The target is a nuclear transport factor 2 family protein from Clostridia.

Target sequence: MKIQEVLLNYIKGTYESHIPLLRSCFHESAKMTGYLGDTLVDGTPEPFFEDMASGPSMALGKEPYEAEIQFIHITGRTASAAVHETGFRGNTCLTDYFQLLKLEDGSWKIVSKTFTTTEQ

Starting nanobody, numbered sequentially along its chain: QVQLQESGGGLVQPGGSLRLSCAASGDISSFSVVGWYRQAPGHQRELVAVKDSSDWAKYTESVKGRFTISRDNARKMVYLQMNSLKPEDTAVYYCNAHVLEFRGNRLRPPDYWGQGTQVTVSS

Modelled complex:
């Protein structure tokens, strides 16, 4: 799966609270760290999946969630990417930095997501 | 681009049933949400039912237990089964699809709307 398809599936899985799709973007050993406002988040993606599943999806509410790929840089079987998101659960904006690996089956997986909320 | 066309509206007696159909052009497997909205004269368009790509659906309170939204991706169809119809269900019913699309490097969730089909429940 190409990296842009992984990023599309990440955003679609997040918007729809489609946990199987969202989980499929991540390597099983993935880490997720960052700042939600002033709060440090440090762990795995599982609490994020639980949070997305805890109520109605943004998609059901037709929330104005948008995303823009800022860059994709590939070196061999490793890559870095960044996505800027707006309208997350109302009006939250974020930048997500991803590190990805290409597995032996040729698929790309996210092994790290580092993020911060940003000003509007 | 996606085009939506509703059918199945009409005049029905209270307590009756109708099945609305919405035919989509294009690949509906990418639709994030499909839905039905309605607008009665003098009122704003209101949500009736929405369904995401999973088995989950949401209904406005006044139709719960009476209306069922479904989708058939292979036939590119969205349905609204309406049972136990009441005069207050009289409205134009609109099919809606909410889609995530790349436009260059941007991913946006545009809406697509049908032209509407009239449902009239005699009083």
């Amino acid at each position: 799966m190409k990296i842009q398809e992984v990023l599309l599936n990440y955003i679609k899985g997040t918007y729809e609270s489609h946990i199987p799709l969202l989980r499929s973007c991540f390597h099983e050993s993935a880490k997720m760290t960052g700042y939600l406002g002033d709060t440090l988040v440090d762990g795995t993606p599982e609490p994020f999946f639980e949070d997305m599943a805890s109520g109605p999806s943004m998609a059901l509410g037709k929330e104005p969630y948008e995303a823009e790929i800022q860059f994709i840089h590939i070196t061999g079987r490793t890559a870095s990417a960044a996505v800027h998101e707006t309208g997350f659960r109302g009006n939250t904006c974020l930048t997500d930095y991803f590190q990805l690996l290409k597995l032996e089956d040729g698929s790309w997986k996210i092994v790290s997501k580092t993020f911060t909320t940003t000003e509007q | 681009q996606v085009q939506l066309q509703e059918s199945g509206g009409g005049l029905v007696q209270p307590g009756g049933s109708l099945r609305l159909s919405c035919a989509a052009s294009g690949d509906i497997s990418s639709f994030s949400v499909v839905g039905w909205y309605r607008q009665a004269p003098g009122h704003q368009r209101e949500l009736v039912a929405v369904k995401d790509s999973s088995d989950w659906a949401k209904y406005t309170e006044s139709v719960k237990g009476r209306f069922t939204i479904s989708r058939d991706n292979a036939r590119k169809m969205v349905y609204l089964q309406m049972n136990s119809l009441k005069p207050e269900d009289t409205a134009v019913y609109y099919c809606n699809a909410h889609v995530l699309e790349f436009r260059g490097n941007r991913l946006r969730p545009p809406d697509y709307w049908g032209q509407g089909t009239q449902v009239t429940v005699s009083s």

All structures and binding effects described here come from computation, and none has been measured.

## Round 1: His98Tyr

In the binder's CDR3 loop, His98 hydrogen-bonds to target Tyr15 and rests against it and Lys62. What does tyrosine do in its place?

Prediction: The design ranks about the same, so His98 stays. Tyrosine still touches both target residues but loses the hydrogen bond, suggesting that the ring's contact matters more than that bond.

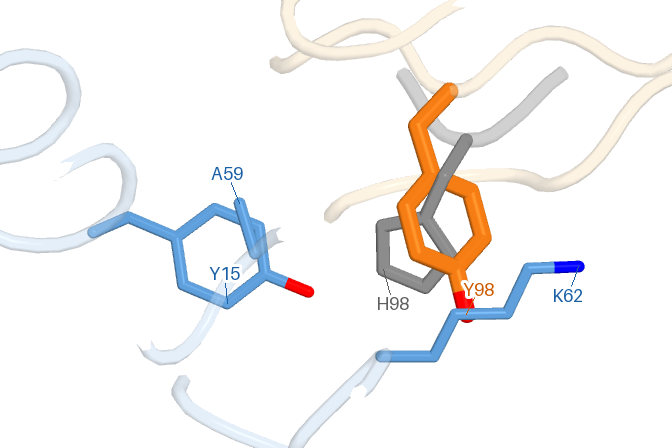
His98Tyr beside target Tyr15, Ala59 and Lys62, with the old side chain gray, the new one orange and target residues blue. Each close-up shows one of several predicted models, with close polar atoms joined by dashes; the text follows the consensus of the predictions, so the two can differ.

## Round 2: Phe31Ile

Binder Phe31, in CDR1, only grazes target Lys12 and Glu16. How does isoleucine compare?

Prediction: It ranks better and enters the running best. Ile31 makes no lasting contact itself, but binder Val33, Trp56 and Leu100 now reach target Leu60, Pro56 and Glu16, respectively. Hydrogen bonds from binder Ser30 and Ser53 disappear, as does Ser32's contact with target Tyr15. The benefit may be indirect, with a smaller side chain letting the loops settle differently.

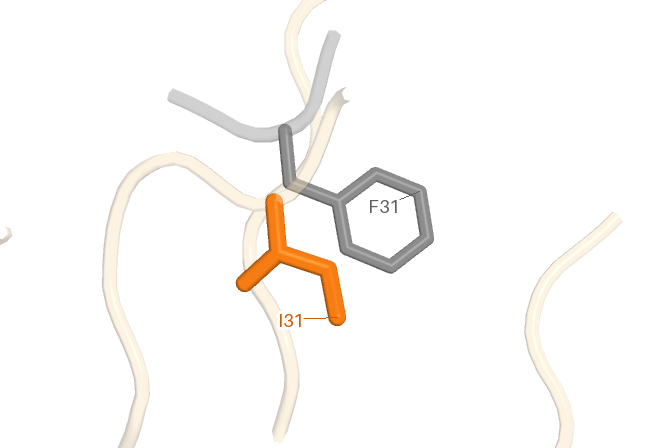
Phe31Ile, with no target residue near enough to draw.

## Round 3: Leu107Asp

Leu107 in the binder's CDR3 lies against target Ile11, Tyr15 and Tyr65, and its backbone hydrogen-bonds to that of Ala67. What follows if it becomes aspartate?

Prediction: The replacement is computed to be unfavorable and is dropped. Asp107 holds none of those contacts, and the binder shifts on the target. A carboxylate is costly to strip of water, and this largely nonpolar patch probably offers little in return.

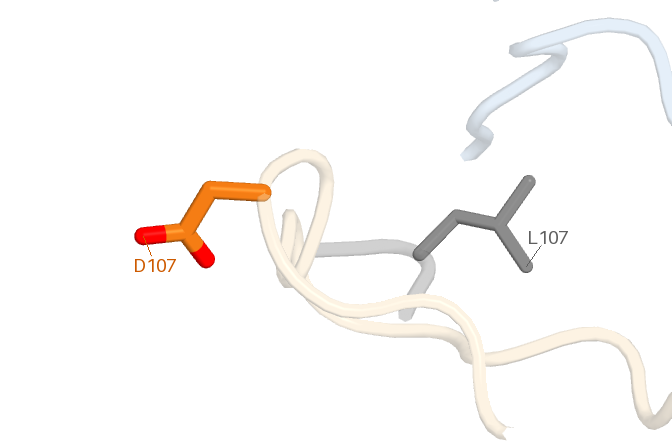
Leu107Asp, with the old binder overlaid on the new pose and no target residue near enough to draw.

## Round 4: Leu107Tyr

How does tyrosine fare at the same binder position, where leucine touches target Ile11, Tyr15 and Tyr65?

Prediction: This design ranks worse, leaving leucine in place. Tyr107 keeps the backbone bond to target Ala67 and contact with Ile11, but trades Tyr15 and Tyr65 for Leu8 and Ile69. Binder Phe102 meanwhile loses target Leu8 and Ile11, so the larger ring may be crowding its neighbor out.

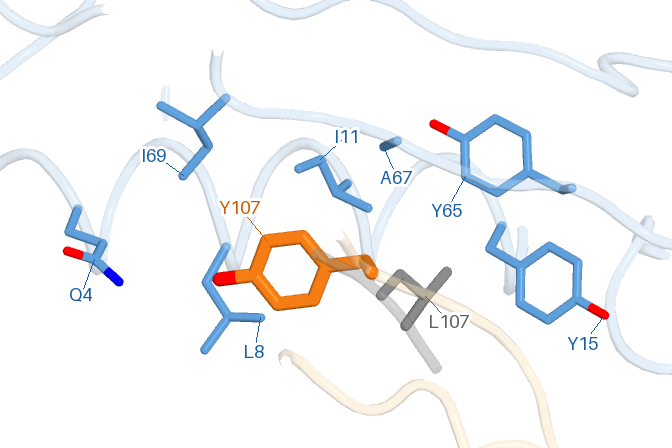
Leu107Tyr among target Leu8, Ile11, Tyr15, Tyr65, Ala67 and Ile69.

## Round 5: Phe102His

The binder's CDR3 residue Phe102 covers Leu8 and Ile11 on a target helix. What is the effect of histidine here?

Prediction: The ranking hardly moves, and the running best is unchanged. His102 retains only target Leu8, while binder Leu100 picks up Ile11 amid other gains and losses. Neighbors may be compensating for the smaller, more polar ring.

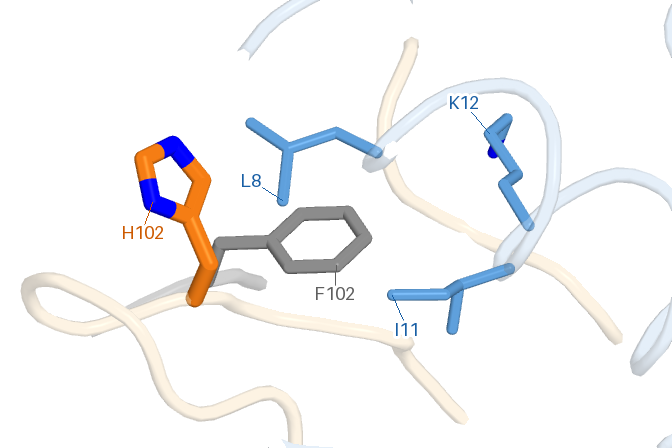
Phe102His beside target Leu8, Ile11 and Lys12.

## Round 6: Ser54Asn

Binder Ser54, in CDR2, has no consistent contact with the target. What happens when it becomes asparagine?

Prediction: The replacement is predicted to boost binding and is carried forward. Asn54 hydrogen-bonds to the target backbone at Glu16 and Ser17. Its longer amide side chain probably spans a gap that serine's hydroxyl cannot.

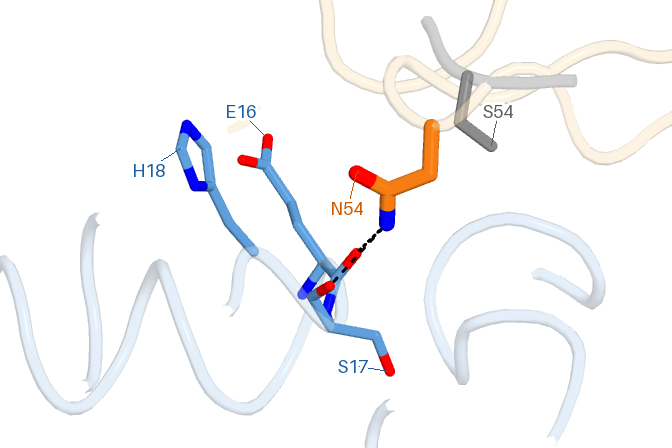
Ser54Asn beside target Glu16, Ser17 and His18.

## Round 7: Phe102Trp, Asn105Asp, Arg108Asn

In CDR3, binder Phe102 touches target Leu8, Ile11 and Lys12. Binder Asn105 hydrogen-bonds to target Gln4 and pairs backbones with Ile69, while binder Arg108 has no regular partner. How do tryptophan, aspartate and asparagine fare in these respective places?

Prediction: By the model, the design is less likely to bind, and it is set aside. Trp102 keeps target Leu8 and Ile11, and Asn108 remains unengaged. Asp105 preserves the backbone pairing but loses target Gln4 and brings a negative charge near Glu68. Repulsion is a plausible cause, though no replacement is tested alone.

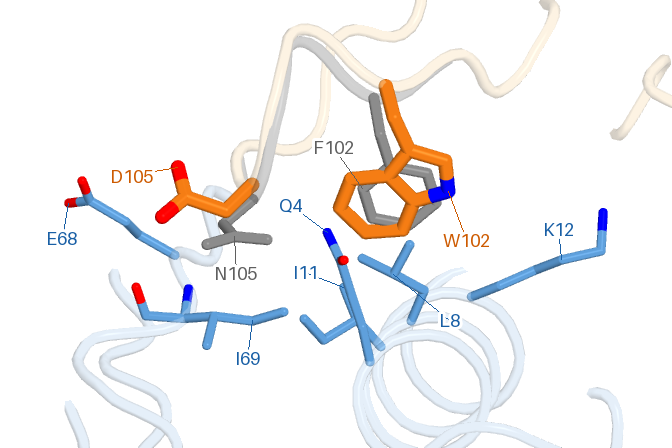
Asn105Asp and Phe102Trp with target Gln4, Leu8, Ile11, Lys12, Glu68 and Ile69.

## Round 8: Val33Leu, Trp56Glu

Binder Val33 in CDR1 meets target Ala59 and Leu60, and binder Trp56 in CDR2 lies over target Gly55 and Pro56. What comes of leucine at 33 with glutamate at 56?

Prediction: The pair ranks worse and is not kept. Leu33 adds contact with target Lys62, but Glu56 gives up the tryptophan's contacts and merely brushes Leu60. Binder Val50 also loses target Leu60, although some contacts form elsewhere. The lost surface or the new charge could be responsible, but the two replacements cannot be separated here.

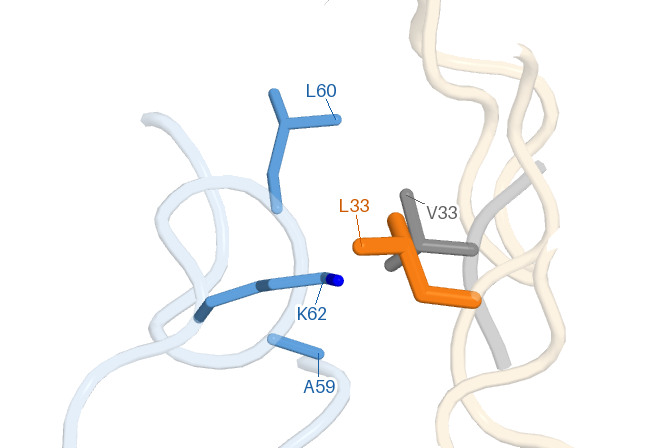
Val33Leu beside target Ala59, Leu60 and Lys62.

## Round 9: Asn96Asp

Binder Asn96, in CDR3, hydrogen-bonds to target Lys62. What difference does a negatively charged aspartate make?

Prediction: The change is computed to be roughly neutral, so Asn96 remains. Asp96 forms a salt bridge with target Lys62, while the bridge from binder Arg106 to target Glu68 is lost. These effects may cancel, and the lysine already has an acidic partner in binder Asp111.

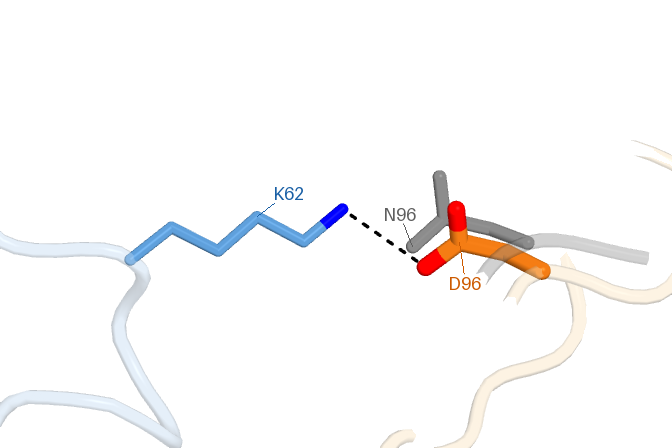
Asn96Asp beside target Lys62.

## Round 10: Ser32Thr, Asp52Glu

Binder Ser32 in CDR1 hydrogen-bonds to target Glu16, while binder Asp52 in CDR2 hydrogen-bonds to target Ser57 and touches Leu60. What if each gains a carbon, becoming threonine and glutamate?

Prediction: Together they are predicted to diminish binding sharply, and both are discarded. Glu52 keeps its contacts, but Thr32 touches target Glu16 without the hydrogen bond. Binder Asn54 also loses its bonds to the target backbone. Extra bulk at either position may disturb this closely fitted polar region.

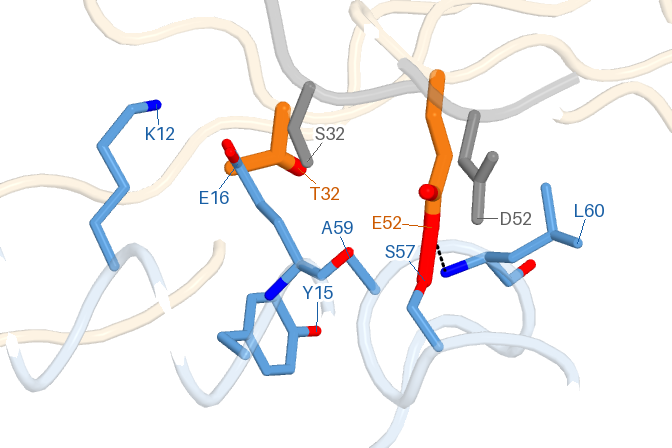
Asp52Glu and Ser32Thr with target Tyr15, Glu16, Ser57 and Leu60.

## Round 11: Ser32Tyr, Val50Thr, His98Trp

Binder Ser32 bonds to target Glu16, binder Val50 in CDR2 touches target Leu60, and binder His98 sits against target Tyr15 and Lys62. What results from tyrosine, threonine and tryptophan, respectively?

Prediction: The design ranks far worse, and the running best stands. The model cannot place this binder reliably, so there are no new contacts to interpret. Large rings at 32 and 98 may overfill the interface, but the more polar residue at 50 could also contribute.

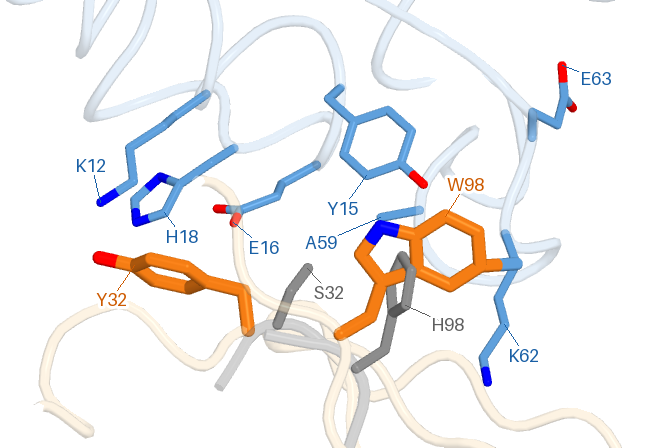
His98Trp and Ser32Tyr with target Lys12, Tyr15, Glu16, His18 and Lys62.

## Round 12: Leu100Gln

Leu100 in the binder's CDR3 leans on the target helix at Lys12, Tyr15 and Glu16. How does glutamine behave there?

Prediction: It is computed to be strongly unfavorable, so leucine stays. Gln100 still touches target Lys12 and Tyr15, but binder Leu107 and Pro109 both lose Tyr15, and binder Asp111 no longer lies against target Lys62. Leucine probably supports a nonpolar cluster around the target's tyrosine ring, which a polar amide serves poorly.

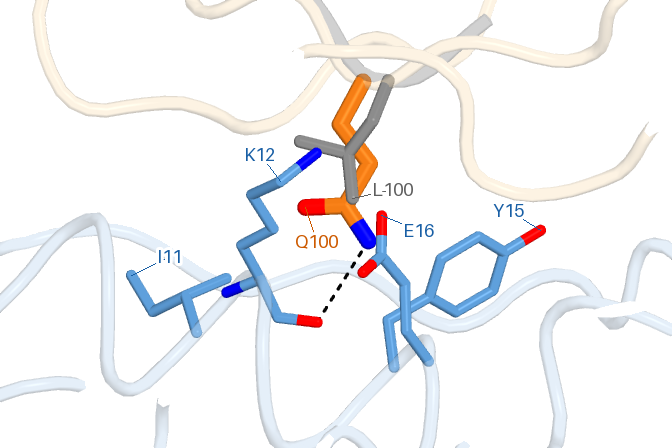
Leu100Gln beside target Ile11, Lys12, Tyr15 and Glu16.

## Round 13: Leu107Val

Binder Leu107 still contacts target Ile11, Tyr15 and Tyr65 and pairs backbones with Ala67. What does valine do here?

Prediction: The model finds this design more likely to bind, and it becomes the running best. Val107 keeps just target Ile11 and the Ala67 bond. Binder Leu100 moves from target Glu16 to Ile11, and binder Phe102 from Ile11 to target Gln4 and Ile69. Taken with aspartate and tyrosine, this suggests a preference for a compact nonpolar residue. Valine's branched shape also suits an extended backbone, which may help the pairing.

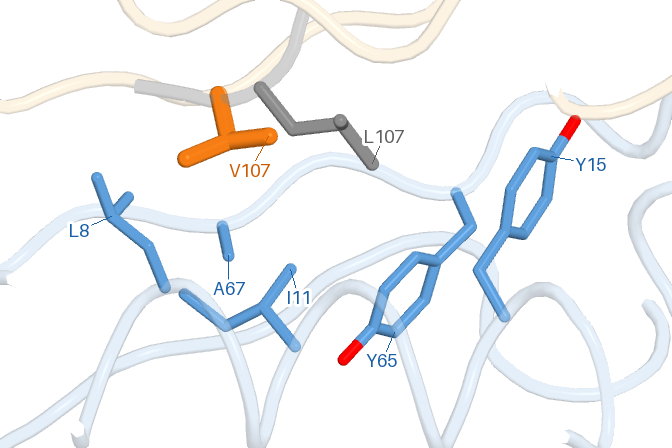
Leu107Val among target Leu8, Ile11, Tyr15, Tyr65 and Ala67.

## Round 14: Asp111Glu

Binder Asp111, in CDR3, sits against target Lys62 and forms a salt bridge with it. What happens with glutamate, which carries the same charge on a longer arm?

Prediction: The design is far less likely to bind, by the model, and Asp111 is retained. The salt bridge survives, but binder His98 no longer rests on target Tyr15, and binder Asp52 loses its bond to target Ser57. The added length may strain the arrangement around the lysine, though the contacts do not fully explain so large a drop.

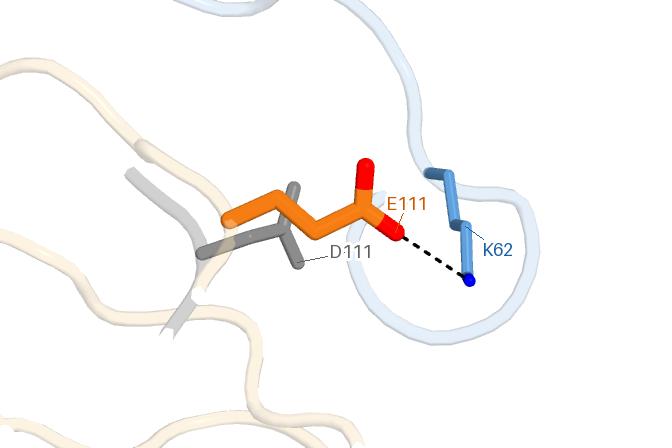
Asp111Glu beside target Lys62.

## Round 15: Ser53Val, Phe102Leu

Binder Ser53 in CDR2 skims target Glu16 and His18, and binder Phe102 now meets target Gln4, Leu8 and Ile69. How do valine at 53 and leucine at 102 compare?

Prediction: The pair is computed to be favorable and joins the running best. Val53 settles against target Glu16 and His18, while Leu102 keeps Gln4 and Leu8 but releases Ile69. Fuller contact at 53 is a reasonable explanation, but either replacement could supply the gain.

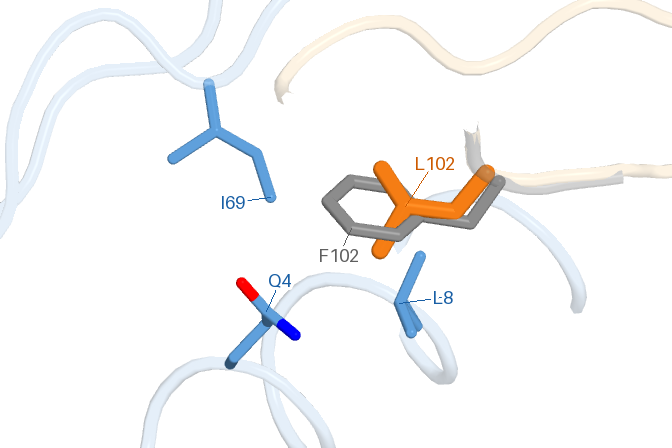
Phe102Leu beside target Gln4, Leu8 and Ile69.

## Round 16: Val33Leu, Trp56Lys, Pro110Val

Binder Val33 touches target Ala59 and Leu60, binder Trp56 covers target Gly55 and Pro56, and Pro110 in CDR3 makes no stable target contact. What follows from leucine, lysine and valine, respectively?

Prediction: The combination ranks better, and all three replacements are kept. Leu33 extends to target Lys62, Lys56 only grazes Leu60, and Val110 stays unengaged. The contacts at 33 and 56 resemble those in round 8, so they do not explain the opposite outcome. The charge at 56, the removal of proline or the replacements adopted in between could each matter.

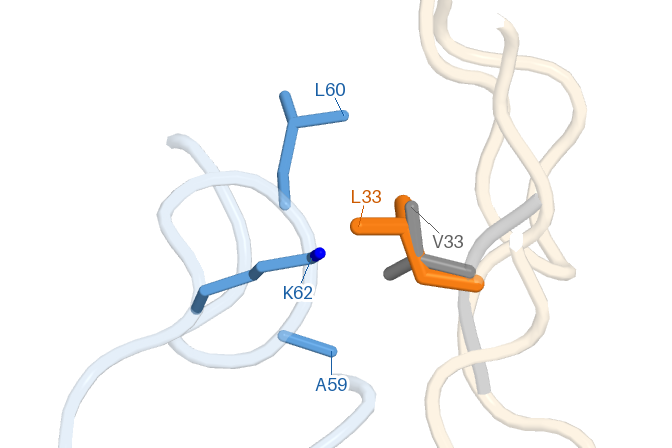
Val33Leu with target Ala59, Leu60 and Lys62.

## The resulting design

The overall best carries Phe31Ile, Val33Leu, Ser53Val, Ser54Asn, Trp56Lys, Phe102Leu, Leu107Val and Pro110Val. It ranks far better than the starting nanobody, and its interface is predicted with confidence.

Final sequence: QVQLQESGGGLVQPGGSLRLSCAASGDISSISLVGWYRQAPGHQRELVAVKDVNDKAKYTESVKGRFTISRDNARKMVYLQMNSLKPEDTAVYYCNAHVLELRGNRVRPVDYWGQGTQVTVSS

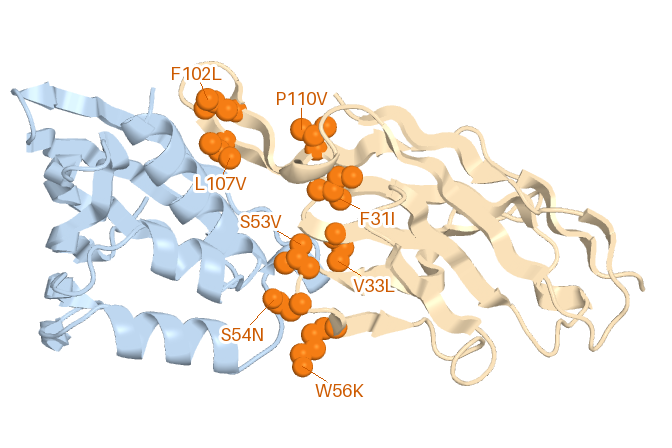
The whole final complex, with the target pale blue, the binder pale orange and side chains that differ from the start as orange spheres.

## What the target wants

Along the target helix bearing Leu8, Ile11 and Tyr15, the predictions favor modest nonpolar side chains: binder Leu100, Val107 and, more flexibly, Leu102. Beside them, binder positions 105 and 107 pair backbones with target Ile69 and Ala67, and binder Arg106 and Arg108 complement target Glu68 and Glu66.

Around target Glu16, they favor a small hydrogen-bonding Ser32 and an Asn54 that reaches the target backbone, with binder Val53 alongside. Target Lys62 is held by binder Tyr37, Asn96, a ring at 98 and the short acid Asp111, while binder Leu33 and Asp52 cover target Leu60.

On the binder, the predictions argue against a polar amide at 100, an acid or bulky ring at 107, and a longer acid at 111. Larger residues at 32 or 52 and acids at 56 or 105 are also suspect, though that evidence comes only from combined replacements.